Tuning a minibinder against a PucR helix-turn-helix protein

The target was a PucR C-terminal helix-turn-helix domain-containing protein from Microbispora, or possibly one domain of it: MDGWHVAVSCATPAAARPRAADPVLREARGTAAALPGALRLTDTGLTDTGLTDTGGGTAELSAPPLVTRWQDGVLVLLTADERMTLGAGLPYSPRAQRMSAQWTSVMGVGVGTCQAGPDGLRRTASQARAAAARATAGEVVRFDRLGVHALLAELSGSESALVAARDMLAPLERLGALSAHAVPTLKAYLDSWGSRTRAAELLSLHPNAVAHRIRRIAEALDADLSDPQTRFALQLACHVVLDHDCLPGTTTPISSS

The starting design was a 90-residue minibinder: PSEDWSPRDRWGWNLLLILEQLLETAVRNFRRIAEEAPGEFGRAFRREKRAYLRSVRRYIRGYFDVDEIENPEIKAFVKDLLRRLREVLR

The predicted pose of the binder on its target:
Amino acid sequence: MDGWHVAVSCATPAAARPRAADPVLREARGTAAALPGALRLTDTGLTDTGLTDTGGGTAELSAPPLVTRWQDGVLVLLTADERMTLGAGLPYSPRAQRMSAQWTSVMGVGVGTCQAGPDGLRRTASQARAAAARATAGEVVRFDRLGVHALLAELSGSESALVAARDMLAPLERLGALSAHAVPTLKAYLDSWGSRTRAAELLSLHPNAVAHRIRRIAEALDADLSDPQTRFALQLACHVVLDHDCLPGTTTPISSS
Amino acid sequence: PSEDWSPRDRWGWNLLLILEQLLETAVRNFRRIAEEAPGEFGRAFRREKRAYLRSVRRYIRGYFDVDEIENPEIKAFVKDLLRRLREVLR
Repeated sequence: MDGWHVAVSCATPAAARPRAADPVLREARGTAAALPGALRLTDTGLTDTGLTDTGGGTAELSAPPLVTRWQDGVLVLLTADERMTLGAGLPYSPRAQRMSAQWTSVMGVGVGTCQAGPDGLRRTASQARAAAARATAGEVVRFDRLGVHALLAELSGSESALVAARDMLAPLERLGALSAHAVPTLKAYLDSWGSRTRAAELLSLHPNAVAHRIRRIAEALDADLSDPQTRFALQLACHVVLDHDCLPGTTTPISSS
Repeated sequence: PSEDWSPRDRWGWNLLLILEQLLETAVRNFRRIAEEAPGEFGRAFRREKRAYLRSVRRYIRGYFDVDEIENPEIKAFVKDLLRRLREVLR
């Protein structure tokens, strides 16, 4: 109760209420010891790089993880004597991807922030449950990232935003063989803060190929990709277009020949 | 919006439509979350909502210089979004 707590919540299907949590509880007990590594929890918060395994120490728990039924789901509580920091577990982290595959074939997972004391335990548990409610199967959602994720997901469901985003990106349809890859290439580049090397890694391309694609894309859009305001506008448009194509019931891809 | 608008004005209009949906979605999303998770959840989500909406306001003010906008429909749209943001952030 004097410790620092991080909660992880696994939602169960509502339709199988009486014993729906039993398989989830068993799986959580089998994998809970791996969660500090999978979430990149560290004791000091000094090394939080997200994409790089810098060798920062995994947080040492003061007790084995507590795994229990809670509010129609399963809660995992991780407790340490010192404050823990969640790593920047981006979708590109191999550890976060492995955790998602291990836990979440049929349910979503939510993670709370690190909180102190008995009131902190209640807070992180409630945070984890709120984040899990926003997760789809196979997804790990962090409470401290919830607003961005939820906001972007709902934006992609807007028809007027989709029409506007498609119109902004329409010049990319004239890029011939590149047109099918233009939006994904642009998004990877913008998400990488303009790093050709990072974008190339995401796309499995040579940096020179990314540079060539981006030059053609910028020319087609008549856009200055060094301008932060233009980059943000294009990030929104790319997000809307690409996330719409991933939503259930959306069948028409945006790219065309 | 008119088909005779310049490419720059059409771009600005489309961006404003996206930003309007971002505003409406953020308000609706955070209201829903606050209703489902009152207390500390509601306070945390309001802080996060305010941070995002302040960033949107900062972006609009930086991207759209209202005094320099020639197209009166775009100028009116920018003023309306800024007014709505001011009301939500009050």

The site was largely helical. The target offered hydrophobic surface at Leu151, Leu155, Ala164, Met168 and Phe232, along with polar groups at Glu154, Asp167 and Gln229, and the binder met it with its first two helices. All structures and binding outcomes here were predicted by computer, and none was measured.

In the first trial, p.Phe41Leu weakened predicted binding. The binder's Phe41, in helix 2, had no steady target contact, and the leucine variant could not be placed reliably, so the contacts left the loss unexplained.

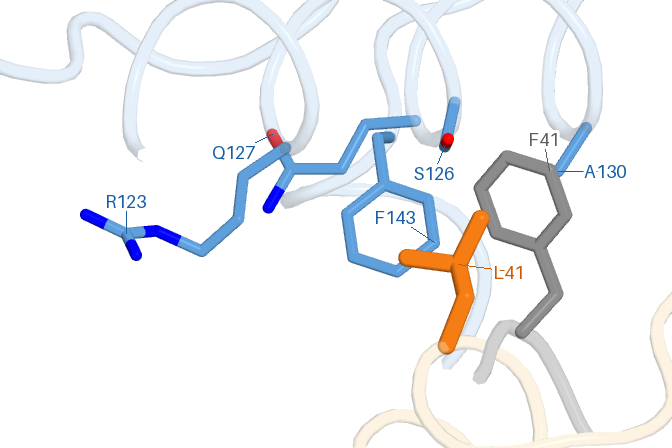
The p.Phe41Leu mutation, old side chain gray and new one orange, with target residues including Arg123, Gln127 and Phe143 in blue. The close-ups each come from a single predicted structure, whose polar contacts are dashed; a bond that most other predictions lack is treated as absent in the text.

Checked in silico, p.Asn14Leu looked like a downgrade. In helix 1, the binder's Asn14 had rested against target Ala164, Asp167 and Met168 and hydrogen-bonded to Asp167. Leucine's side chain cannot make that bond, which may be why no convincing binding mode emerged.

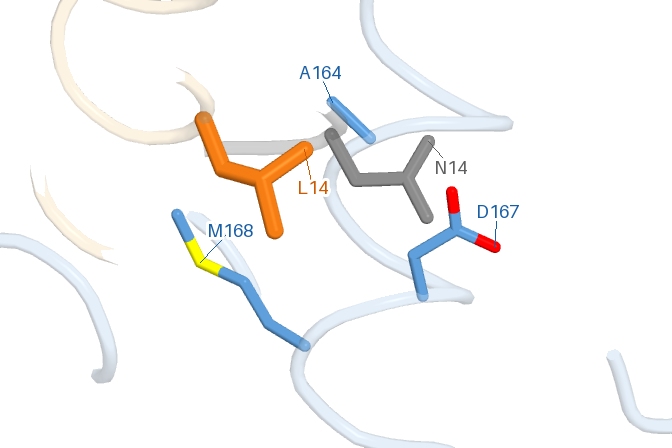
The p.Asn14Leu mutation beside target Ala164, Asp167 and Met168.

Given p.Gly62His, the variant was expected to fall short of the current lead, still the starting design. The backbone of the binder's Gly62, in helix 2, had hydrogen-bonded to target Gln229. The variant's placement was uncertain; perhaps the histidine ring fitted poorly there.

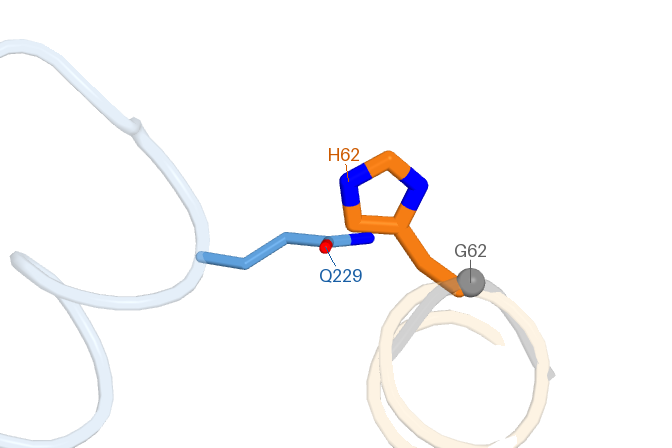
The p.Gly62His variant laid onto the earlier pose, with target Gln229.

The prediction for p.Phe41Glu was favorable. Where phenylalanine had lacked a lasting partner, the binder's Glu41 formed a salt bridge with target Arg145, suggesting that a polar side chain suited this loop. The variant became the current lead.

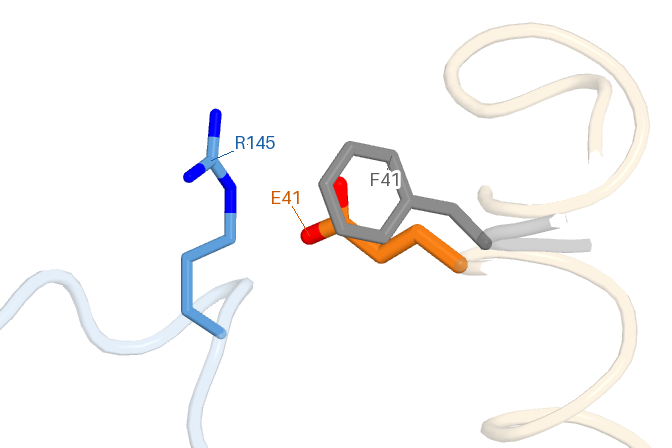
The p.Phe41Glu mutation and target Arg145, with the old binder laid onto the new pose.

Next, p.Glu48His weakened modelled binding. The binder's Glu48, in helix 2, had lain against target Gly147 and Val148. Histidine hydrogen-bonded to the backbone of target Leu146, but the binder shifted and its Lys49 lost touch with target Leu151. The new bond apparently did not repay the rearrangement.

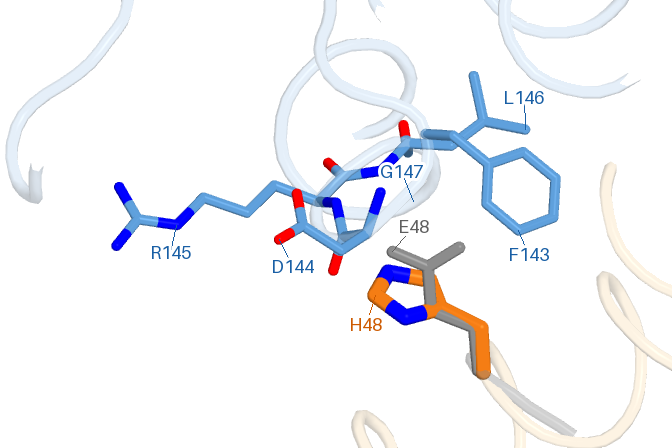
The p.Glu48His mutation near target Phe143 through Gly147, with the old binder laid onto the new pose.

In silico, p.Ile18Phe looked like a large downgrade. The binder's Ile18, in helix 1, had nestled among target Leu155, Ala161, Ala164, Ala165 and Leu236. Phenylalanine gave no dependable complex, plausibly because its ring was too big for this hydrophobic hollow.

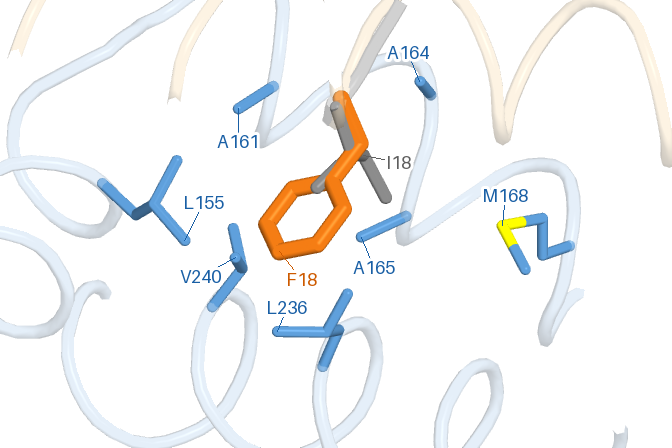
The p.Ile18Phe variant laid onto the earlier pose, with target Leu155, Ala161, Ala164, Ala165 and Leu236.

With p.Tyr59Met, binding was expected to fall far short of the current lead's. The binder's Tyr59, in helix 2, had leaned on target Gln229 and Phe232 and hydrogen-bonded to the Gln229 backbone. Methionine kept only the Phe232 contact. Binder Trp11 picked up target Ala233, but that seemingly could not make up for the lost ring and hydroxyl.

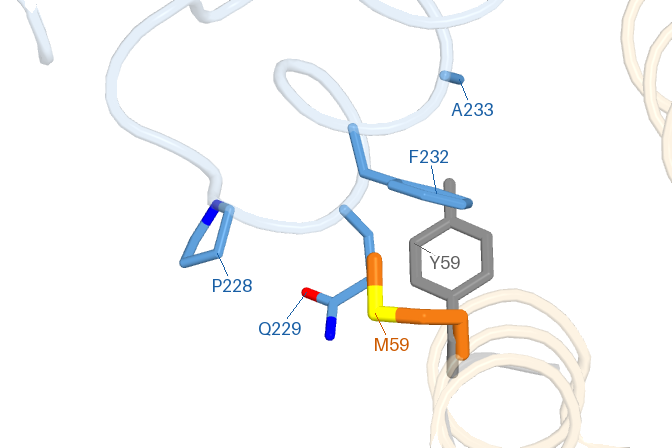
The p.Tyr59Met mutation with target Pro228, Gln229, Phe232 and Ala233.

For p.Tyr63Asn, the computed effect was strongly unfavorable. The binder's Tyr63, a turn further along helix 2, had pressed against target Gln229. The asparagine variant could not be positioned with confidence, hinting that the broad ring helped seat this end of the helix.

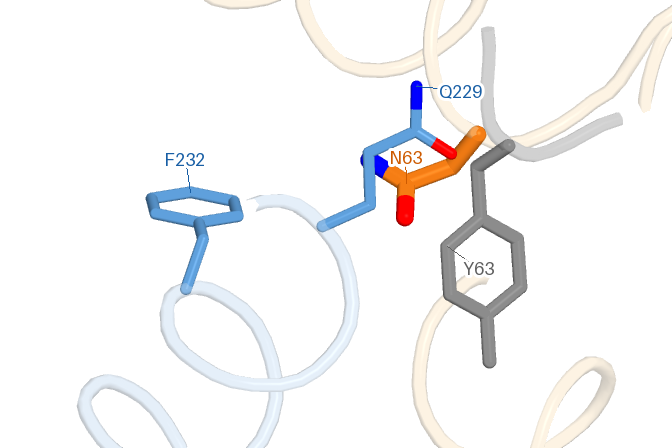
The p.Tyr63Asn mutation with target Gln229 and Phe232.

The pair p.Lys49Ile/p.Arg83Ser improved predicted binding. The binder's Lys49, in helix 2, had touched target Gly147 and Leu151, whereas isoleucine made no consistent contact. Binder position 83, in helix 3, had no steady target partner before or after, and binder Leu22 lost target Leu155. These contacts did not explain the gain, and neither mutation could be credited alone. Both joined Glu41 in the current lead.

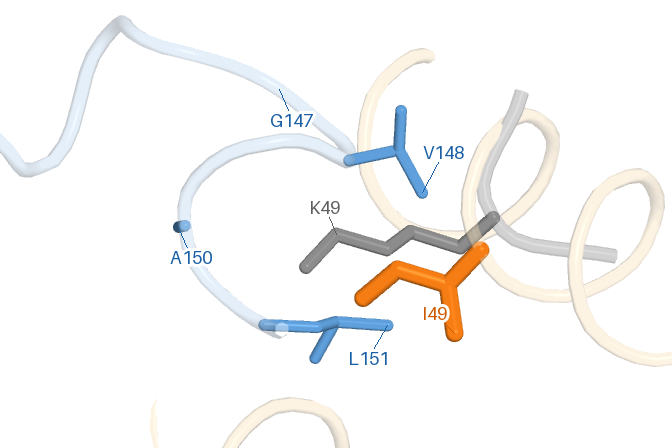
The p.Lys49Ile mutation with target Gly147, Val148, Ala150 and Leu151.

Checked computationally, p.Glu41Tyr looked like a wash. By now the binder's Glu41 only grazed target Arg145, and tyrosine merely brushed target Asp144 and Arg145. The earlier salt bridge thus seemed dispensable, at least in this background. Glutamate stayed.

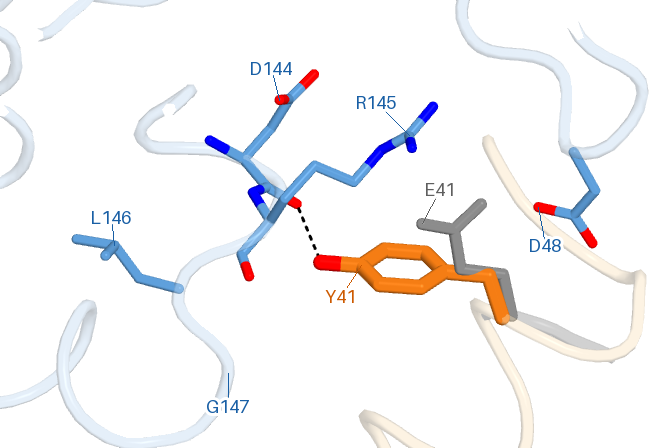
The p.Glu41Tyr mutation near target Asp144 and Arg145.

Given p.Glu36Tyr, the variant was expected to bind about as well as the current lead. The binder's Glu36, in helix 1, had formed a salt bridge with the target's Arg83. Tyrosine instead met target Thr85, Thr113 and Cys114, hydrogen-bonding to the Cys114 backbone. Binder Arg32 gained a hydrogen bond to target Gln115 but also approached the like-charged target Arg123. Gains and costs may have cancelled, and the mutation was not kept.

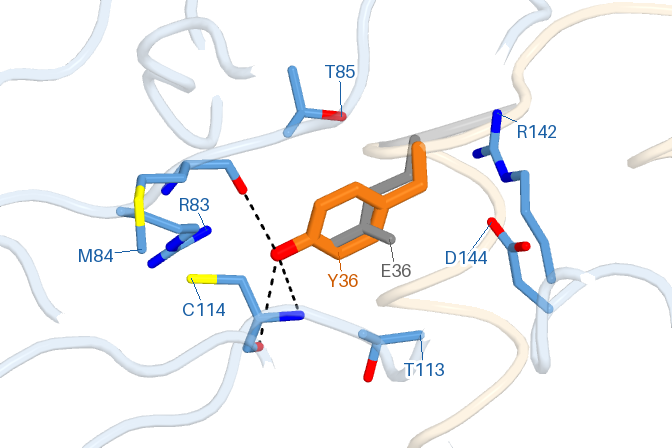
The p.Glu36Tyr mutation with target Arg83, Thr85, Thr113 and Cys114, the old binder laid onto the new pose.

The prediction for p.Asn14Arg/p.Tyr52Leu was strongly unfavorable. The binder's Arg14 still reached target Asp167 and Met168 but, despite its complementary charge, lost the Asp167 hydrogen bond, along with the contact to target Ala164. In helix 2, binder Tyr52 had spanned target Val148 and Leu151, while leucine reached only Val148. Either mutation, or both, could have been responsible.

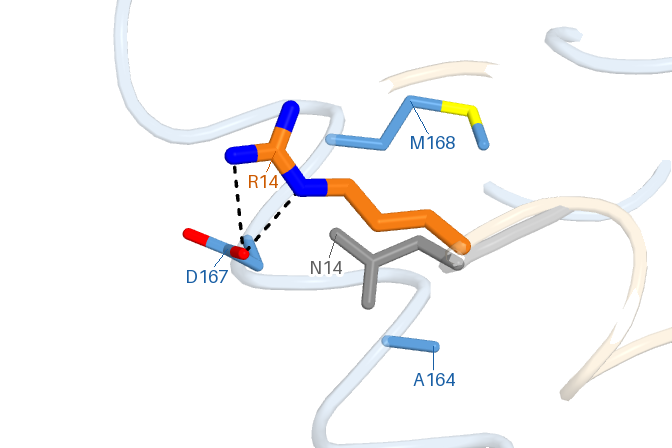
The p.Asn14Arg mutation with target Ala164, Asp167 and Met168.

The mutation p.Gly62Glu had essentially no effect on predicted binding. The binder's Glu62 only skimmed target Gln229, without glycine's backbone hydrogen bond. Neither glycine nor that bond therefore appeared essential, although the current lead kept Gly62.

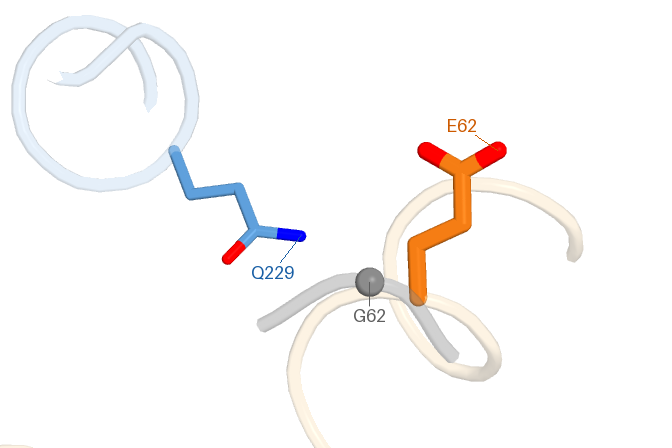
The p.Gly62Glu mutation beside target Gln229.

Then p.Trp11Tyr greatly weakened modelled binding. The binder's Trp11, in helix 1, had bridged target Met168 and Leu234, while tyrosine touched only Met168. The smaller, more polar ring probably covered too little of this hydrophobic patch.

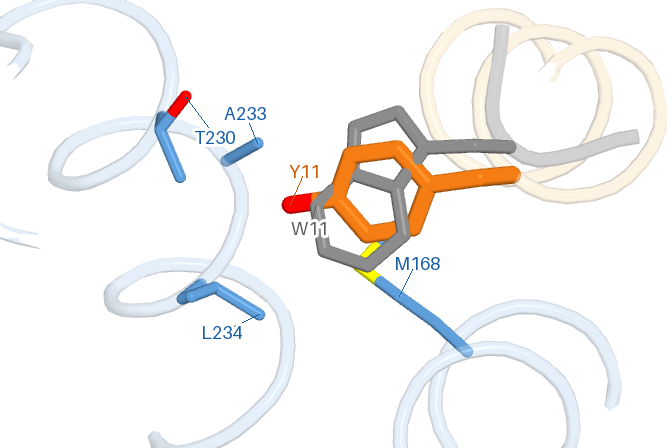
The p.Trp11Tyr mutation with target Met168, Thr230, Ala233 and Leu234.

In silico, p.Asn29Leu looked like an upgrade. The binder's Asn29, in helix 1, had touched target Leu151 and hydrogen-bonded to target Glu154; leucine lay against both and added target Ala150. The binder shifted: its Leu22 regained target Leu155, and its Glu48 met target Asp144 and hydrogen-bonded to the backbone of target Arg145, while its Arg28 lost a salt bridge with target Glu154. Broader packing and the new seating plausibly outweighed the lost polar bonds. This variant became the current lead.

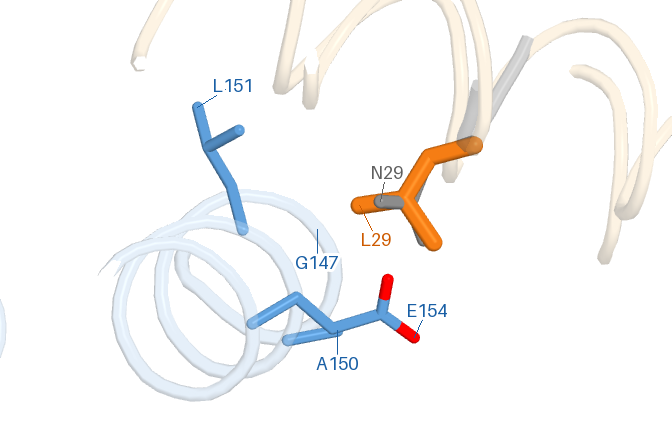
The p.Asn29Leu mutation with target Ala150, Leu151 and Glu154, the old binder laid onto the new pose.

With p.Asn14Met/p.Arg58Trp, the variant was expected to bind less well than the current lead. The binder's Met14 kept asparagine's neighbors but not its hydrogen bond to target Asp167. In helix 2, binder Arg58 had grazed target Thr47, and tryptophan found no regular partner. Binder Leu19 gained target Phe232, but binder Tyr52 lost target Leu46 and binder Gly62 lost its bond to target Gln229. The result fitted a role for the Asp167 bond without isolating it.

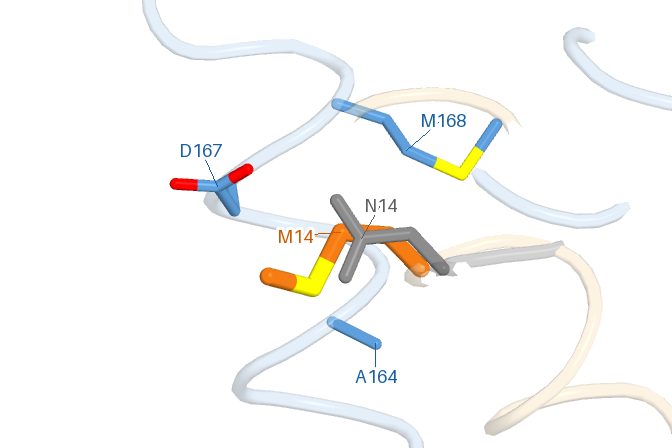
The p.Asn14Met mutation with target Ala164, Asp167 and Met168.

The best design overall carried p.Asn29Leu/p.Phe41Glu/p.Lys49Ile/p.Arg83Ser, had a confidently modelled interface, and was predicted to bind far better than the start: PSEDWSPRDRWGWNLLLILEQLLETAVRLFRRIAEEAPGEEGRAFRREIRAYLRSVRRYIRGYFDVDEIENPEIKAFVKDLLSRLREVLR

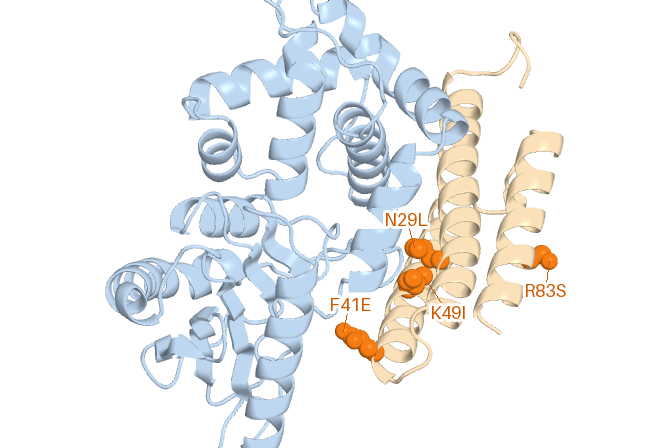
The final complex, target pale blue and binder pale orange, with side chains that differ from the start as orange spheres.

Against this target, the predictions favored a first helix with well-fitted hydrophobic side chains: a large Trp11 over target Met168 and Leu234, a compact Ile18 against target Ala164, Ala165 and Leu236, and Leu29 beside target Ala150 and Leu151. They also favored a small hydrogen-bond donor, Asn14, facing target Asp167. On the second helix, they preferred Glu48 along target Asp144 through Val148, and Tyr59 and Tyr63 around target Gln229. Binder position 41 did best with a polar-tipped side chain, glutamate or tyrosine, while the evidence for binder Ile49, Tyr52 and Ser83 came only from paired mutations. The predictions argued against smaller side chains at binder positions 11, 59 and 63, a bulky ring at 18, leucine at 41, histidine at 48 or 62, and giving up the hydrogen bond at 14.